Fitting a nanobody to a periplasmic protein from Neisseria elongata

This site asks a binder to handle grease and charge together. Its helices expose leucine, methionine and alanine beside arginine and glutamate, and an adjoining loop is rich in aspartate. Covering the nonpolar patches means also finding partners for the charges, or leaving them in water. The structures and binding effects described here are plausible, but all are computed and none is measured.

The target sequence is: MSVGCLLPHAAYATPLQDDLIAIRTAMQAELASDRDYGEMNRQAKTFEERLAILCLQQAEAESIVRHLRQIKMHSKEGRTIRDKMAGSFEKISNIMTVGITVKPEDIPAFSTMAENMKTASRETLAVMREYAELAEKHGVANNK

The starting nanobody is: EVQLVESGGGLVQAGGSLRLSCVASGIRLSRFSMAWYRQPPGNERDWVATIDIETIKYADSVKGRFTVSRDNAKNTLYLQMNSLEPEDTATYYCWDNSLAIWGQGTLVTVSS

Here is the predicted structure of the unmutated complex.
């Protein structure tokens, strides 16, 4: 019996690299939309149109959360960043769920929702940058 | 599939200008943070500029000479480079902070 019977593996991924690739794959699938919510909102002329856009955004955030949480993680660092990302989108989803029920004449509730969304969006941007930096550091940014 | 494609590189004399473009497909650039990086020959990639929802930031070496902008309708990120110096010679890449995606790069050569 020879220890060298196994084929050499030129590119073994570490558990962290596997986790980061899995996260990227999930996010590419979820974000492969050509929707521009800012432009959609600028073109919306009725409350019903704005509500429909909010429902689409909430459904997207919920799908992202579900997808990320289904990934089997194999490293502590991978689990940490996955959970941060899922948590940030969950906060966005929760704000949008509340926003769907706000009446347009309830200016304080609408103003509060808008401020909460602004804060949650900043947090999501920061977590996405953290993911991207980690992926780059570990050589798993896209190669195509 | 999400792709980023840079263009607009070429040979230019010192003091000249170029505008680079990065066209995205499969994702809307306006949703998240984007950046420009450059890789001088034989060196590591260096950060050039970042544009996000709230801010645009530049590396000290390019402040006042380079300007980042975005055309949301064309889903395109731009890098306007003025007062070019030989030290600006590099392959320029756009980078998506959402999906960790590099473009393919466009070569800029600044001659003396």
């Amino acid at each position: 019996m020879s220890v060298g019977c196994l084929l050499p593996h030129a590119a073994y991924a570490t558990p962290l690299q596997d986790d980061l690739i899995a996260i990227r794959t999930a996010m590419q699938a979820e974000l492969a939309s050509d929707r521009d919510y800012g432009e959609m909102n600028r073109q919306a002329k009725t409350f019903e149109e704005r509500l429909a856009i909010l429902c689409l955004q909430q459904a997207e955030a919920e799908s992202i959360v579900r997808h990320l949480r289904q990934i089997k993680m194999h490293s502590k660092e991978g689990r940490t960043i996955r959970d941060k990302m899922a948590g940030s989108f969950e906060k966005i989803s929760n704000i949008m769920t509340v926003g769907i029920t706000v009446k347009p004449e309830d200016i304080p509730a609408f103003s509060t929702m808008a401020e909460n969304m602004k804060t949650a969006s900043r947090e999501t941007l920061a977590v996405m940058r953290e993911y991207a930096e980690l992926a780059e550091k570990h050589g798993v940014a896209n190669n195509k | 599939e999400v792709q980023l494609v840079e263009s607009g590189g070429g040979l230019v004399q010192a003091g000249g200008s170029l505008r680079l473009s990065c066209v995205a497909s499969g994702i809307r650039l306006s949703r998240f943070s984007m950046a420009w990086y450059r890789q001088p020959p034989g060196n590591e990639r260096d950060w050039v500029a970042t544009i996000d929802i709230e801010t645009i930031k530049y590396a000290d070496s390019v402040k006042g000479r380079f300007t980042v902008s975005r055309d949301n309708a064309k889903n395109t990120l731009y890098l306007q480079m003025n007062s070019l110096e030989p030290e600006d010679t590099a392959t320029y890449y756009c980078w998506d902070n959402s999906l960790a995606i590099w473009g393919q790069g466009t070569l800029v050569t600044v001659s003396s």

Numbering runs sequentially along each chain, with no antibody scheme. In the starting model, the nanobody's CDR1 lies by target Leu31, Asp34, Tyr37 and Glu60, CDR2 meets Arg122 and Leu125, and CDR3 spans the surface from Met27 to Asn142. Each mutant is compared with the parent, the best design so far.

The first mutant changes Gly26 to Arg, Arg31 to Asn and Ser33 to Ala in CDR1, and predicted affinity decreases sharply. Arg31 packs on target Tyr37 and forms a salt bridge with Glu60; the shorter, neutral Asn does neither. Arg26 finds no stable partner, Ala33 only grazes target Leu125, and binder Ala100 loses its backbone hydrogen bond to Asn142. The missing salt bridge is a likely cost, but the substitutions cannot be separated.

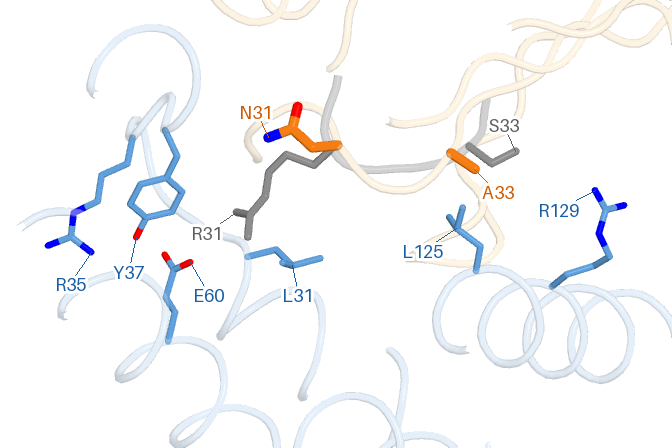
Arg31 to Asn and Ser33 to Ala near target Tyr37, Glu60 and Leu125, with old side chains gray, new ones orange and target residues blue. Each close-up shows one of several predicted models, with close polar atoms joined by dashes; the text goes by what most predictions agree on, which may be fewer bonds.

Ser98 to Phe, in CDR3, is expected to reduce affinity. Serine just brushes target Met128 and Tyr131, whereas the ring packs on Met128. However, framework Trp102 loses its backbone hydrogen bond to target Asn142, suggesting that the bulk disturbs the loop's seating.

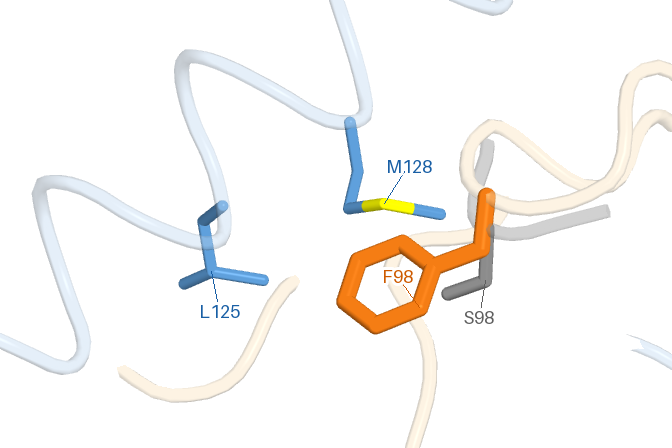
Ser98 to Phe beside target Leu125 and Met128.

Next door, Leu99 to Asn is predicted to diminish binding greatly. Leucine rests on target Met27 and Gln28, and with Asn the complex cannot be modelled reliably. A polar amide is probably a poor replacement against methionine, though there are no trustworthy new contacts to inspect.

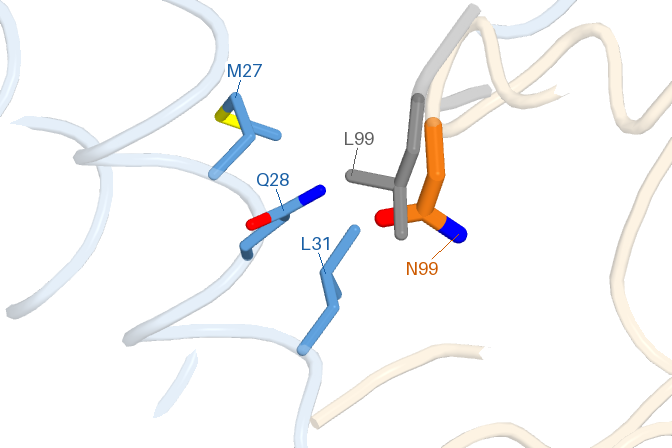
Leu99 to Asn, overlaid on the parent's pose, with target Met27, Gln28 and Leu31.

With Leu99 to Trp, the mutant scores far below the parent. The indole packs on target Arg24, Met27, Met128 and Tyr131, and its backbone hydrogen bonds to Arg24. Binder Ile53 gains Leu125, while Trp95 loses Ala141. These mostly added contacts do not explain the drop; perhaps the position needs leucine's size and shape as well as its hydrophobicity.

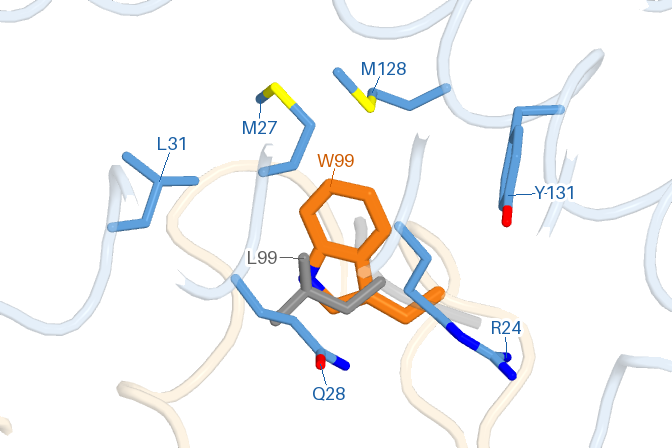
Leu99 to Trp among target Arg24, Met27, Met128 and Tyr131.

Trp95 to Tyr, at the base of CDR3, is predicted to boost binding. Tryptophan packs on target Ala132 and Ala141, while tyrosine only skims Ala132 and Glu136. The gains appear nearby, with binder Ile101 now against Arg24 and Trp102 against Asn143. The smaller ring may let the loop settle better while offering a hydroxyl toward Glu136. This mutant becomes the parent.

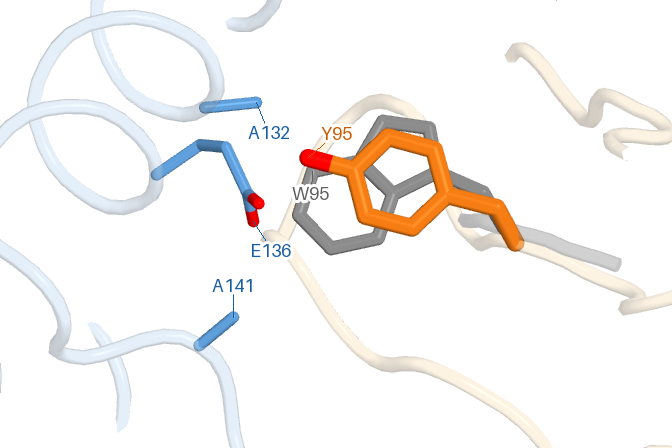
Trp95 to Tyr near target Ala132, Glu136 and Ala141.

Met34 to Ile, in CDR1, leaves predicted affinity essentially unchanged. Neither side chain makes lasting contact with the target, and the parent keeps methionine.

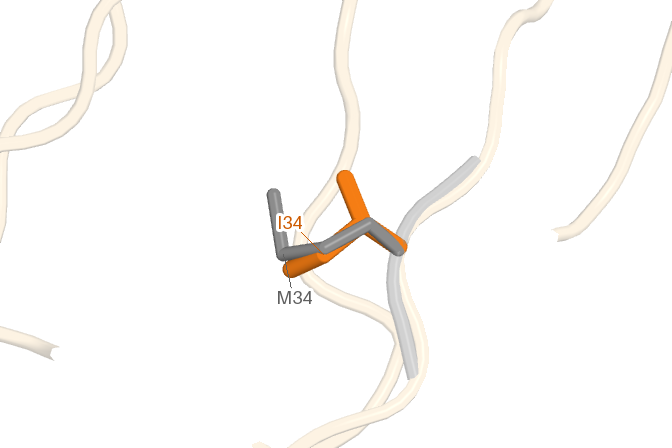
Met34 to Ile, with no target residue close enough to draw.

Changing CDR1 Arg28 to Thr is expected to reduce affinity. Arginine lies against target Asp34, whereas threonine only glances off Ser33, Asp34 and Arg35. A long, positive side chain seems better suited to this acidic loop.

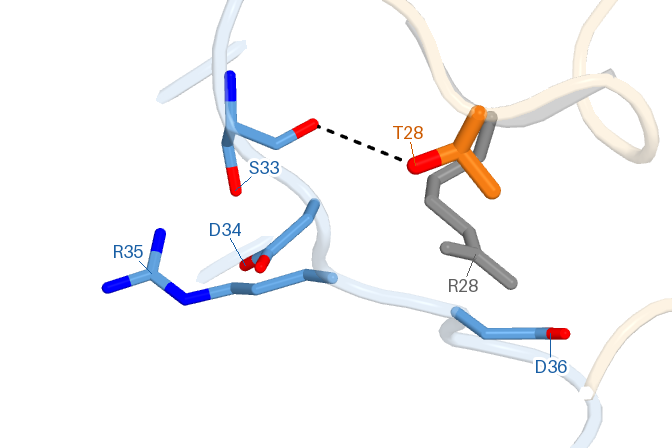
Arg28 to Thr beside target Ser33, Asp34, Arg35 and Asp36.

Predicted affinity decreases steeply with Leu99 to Arg. The parent's leucine packs on target Met27, and the mutant has no dependable pose. Placing a charge on this greasy patch, near target Arg24, is plausibly costly. Polar, aromatic and charged replacements have now all fallen well below leucine.

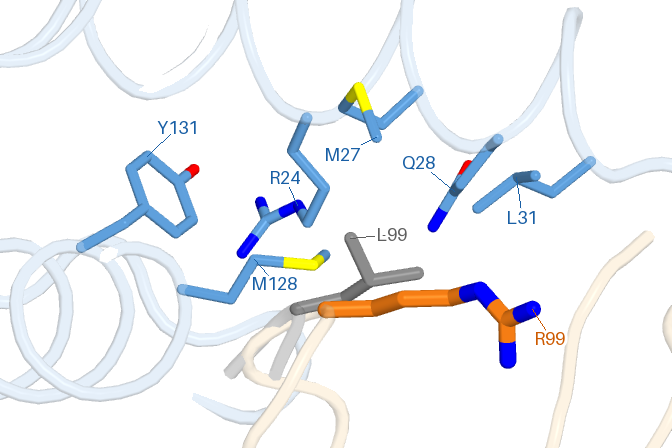
Leu99 to Arg, overlaid on the parent's pose, with target Arg24, Met27 and Met128.

Tyr95 to Val scores below the parent. Tyrosine's light touch on target Ala132 and Glu136 disappears, although binder Leu99 picks up Met128 and Ile101 picks up Gln28. Valine is presumably too short to reach, so simply shrinking this position is not enough.

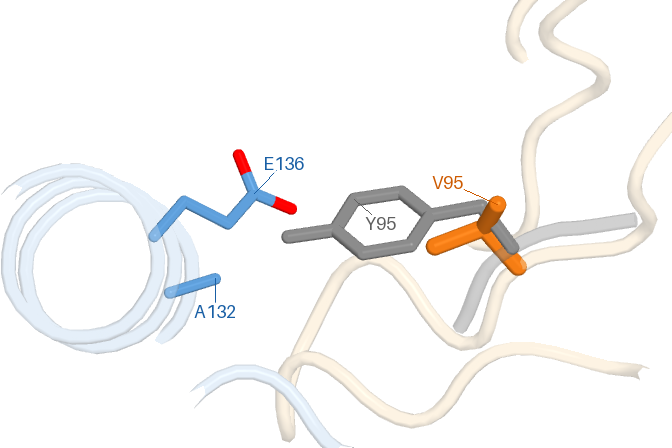
Tyr95 to Val near target Ala132 and Glu136.

Ser98 to Phe, now alongside Tyr95, is predicted to diminish binding. In this parent serine already packs on target Met128. The ring adds Leu125, but binder Asp52 loses that same leucine and Ile101 loses Arg24. In both backgrounds, phenylalanine appears to gain its contacts at other residues' expense.

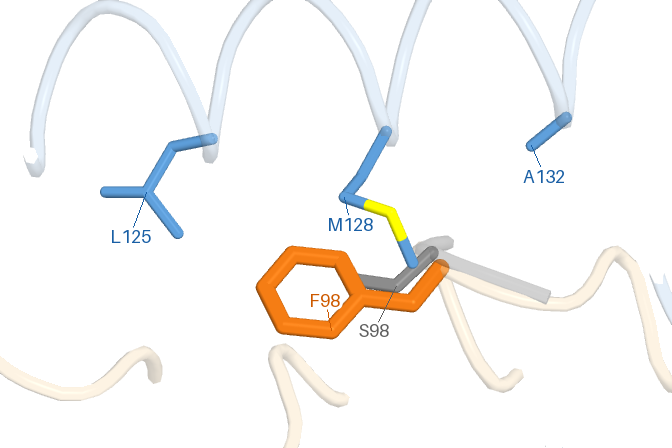
Ser98 to Phe with target Leu125, Met128 and Ala132.

Ser30 to Asp, in CDR1, is expected to enhance affinity. Serine hardly meets target Asp36, and aspartate puts a like charge close to it, which alone should be unfavorable. Around it, though, binder Arg28 gains a salt bridge with Asp36, Arg31 hydrogen bonds to the backbone of Arg35, and Ile27 packs on target Leu31. Asp30 may help indirectly by arranging CDR1, and it is carried forward.

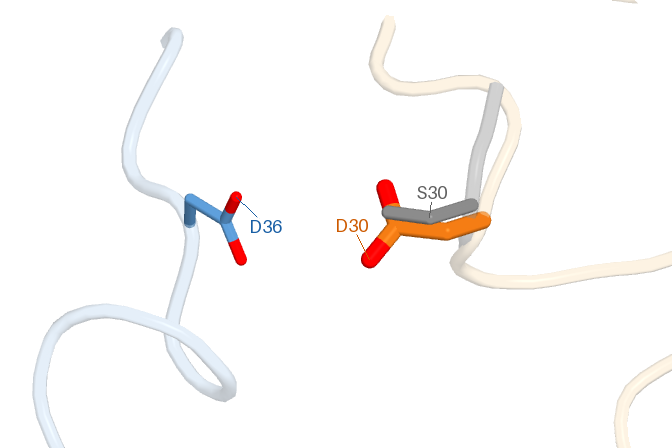
Ser30 to Asp beside target Asp36.

Thr55 to Gly, in CDR2, scores about level with the parent. Neither residue engages the target consistently, and threonine stays.

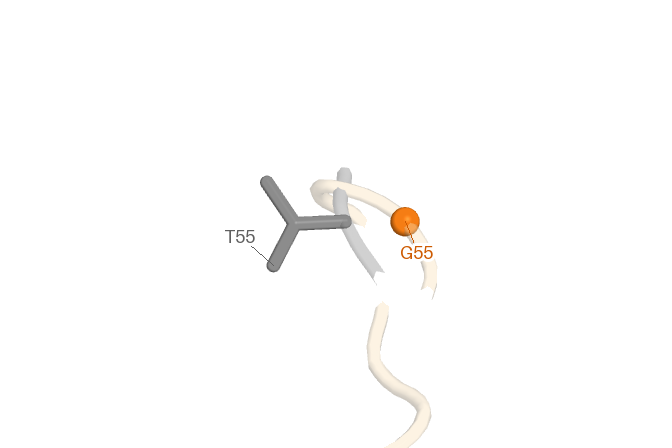
Thr55 to Gly, with no target residue near enough to show.

When Tyr95 reverts to Trp, predicted affinity decreases. Tyrosine in this parent packs on target Glu136, and tryptophan returns to Ala132 and Ala141. Binder Ile101 loses Arg24, while Trp102 loses both its backbone hydrogen bond to Asn143 and its packing on Lys144. This supports the idea that tyrosine seats the neighboring residues better.

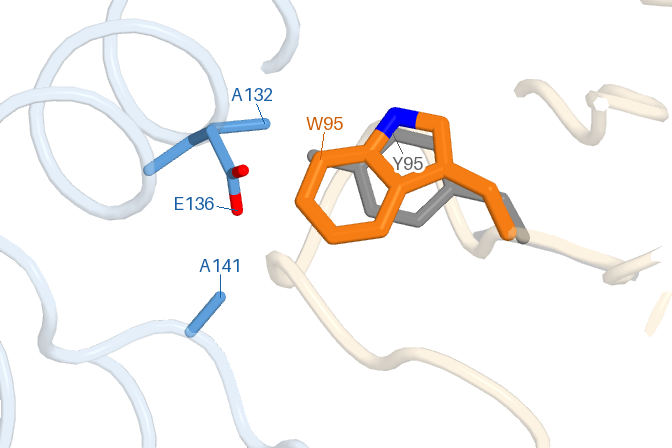
Tyr95 to Trp near target Ala132, Glu136 and Ala141.

Arg28 to Leu is predicted to diminish binding severely. Leucine still packs on target Asp34 but cannot form the salt bridge with Asp36. The losses spread through CDR1: Ile27 leaves target Leu31, Arg31 loses its hydrogen bond to Arg35, and Phe32 leaves Phe89. Taken with the threonine result, this suggests that arginine's charge and reach help anchor the loop.

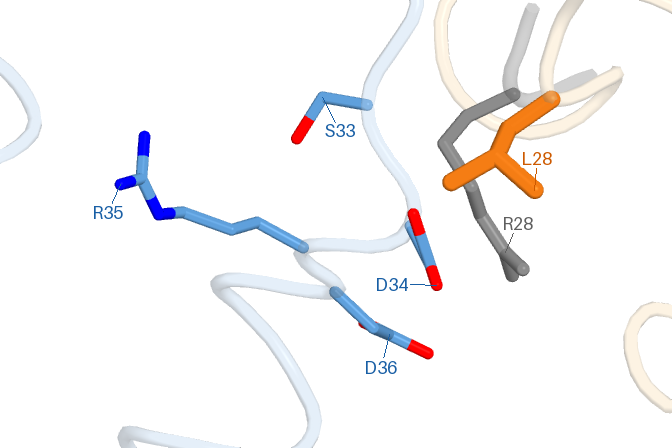
Arg28 to Leu beside target Asp34, Arg35 and Asp36.

A mutant combining Ile27 to Met in CDR1 with Ile53 to Phe and Thr55 to Gly in CDR2 scores above the parent. Binder Met27 keeps isoleucine's packing on target Leu31. Where Ile53 reaches only Leu125, the ring also covers Ser121 and Arg122, and Gly55 stays out of contact. Framework Val2 gains a backbone hydrogen bond to target Gln28, and binder Arg28 packs on Arg35, although Arg31 loses its hydrogen bond there. Broader coverage of the helix is an attractive explanation, but only Gly55 has been tried alone, with no clear effect. All three pass into the new parent.

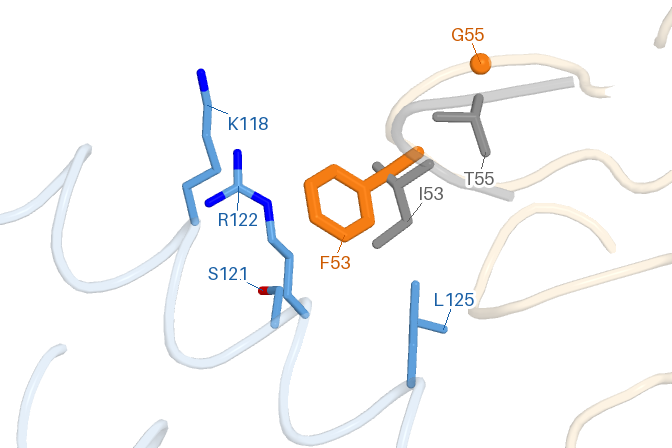
Ile53 to Phe and Thr55 to Gly by target Ser121, Arg122 and Leu125.

Ser33 to Arg, in CDR1, makes little difference to predicted affinity. Serine grazes target Leu125; arginine packs on it but brings its charge close to Arg129. Packing and repulsion may cancel, and serine is retained.

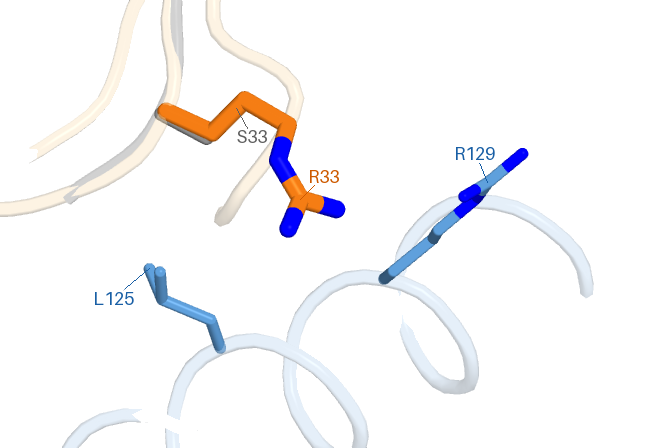
Ser33 to Arg near target Leu125 and Arg129.

The best design overall thus carries Ile27 to Met, Ser30 to Asp, Ile53 to Phe, Thr55 to Gly and Trp95 to Tyr. It scores far above the starting nanobody, and its interface is modelled with confidence.

Its sequence is: EVQLVESGGGLVQAGGSLRLSCVASGMRLDRFSMAWYRQPPGNERDWVATIDFEGIKYADSVKGRFTVSRDNAKNTLYLQMNSLEPEDTATYYCYDNSLAIWGQGTLVTVSS

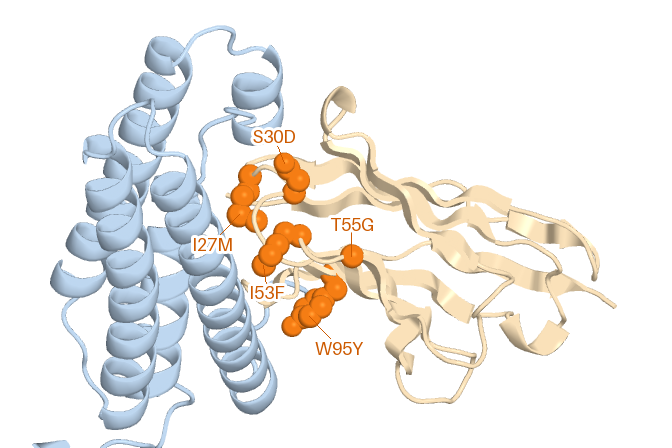
The final complex, with the target pale blue, the binder pale orange and side chains that differ from the start as orange spheres.

The predictions favor a binder with well-fitted nonpolar side chains on the helices and matching charges around them. In CDR3, that means leucine at 99 against target Arg24 and Met27, a small residue at 98 by Met128, and tyrosine at 95, which in the final model hydrogen bonds to Glu136, as does binder Trp102. The backbone of Ala100 pairs with target Asn142.

In CDR1, they favor arginine at 28 for target Asp36, supported by aspartate at 30. The final model also pairs binder Arg31 with Glu60 and Glu54 with Arg122, and lays Phe32 on target Leu31, Phe89, Leu125 and Met128, though none of these is tested alone. Binder Met27 and Phe53 suit their nonpolar neighbors but are supported only as part of a combination.

The predictions argue against a polar, charged or oversized residue at binder position 99, a ring at 98, tryptophan or valine at 95, and a neutral side chain at 28. Extra contact alone is a poor guide on this surface: the favored substitutions are those after which neighboring residues also fit the target better.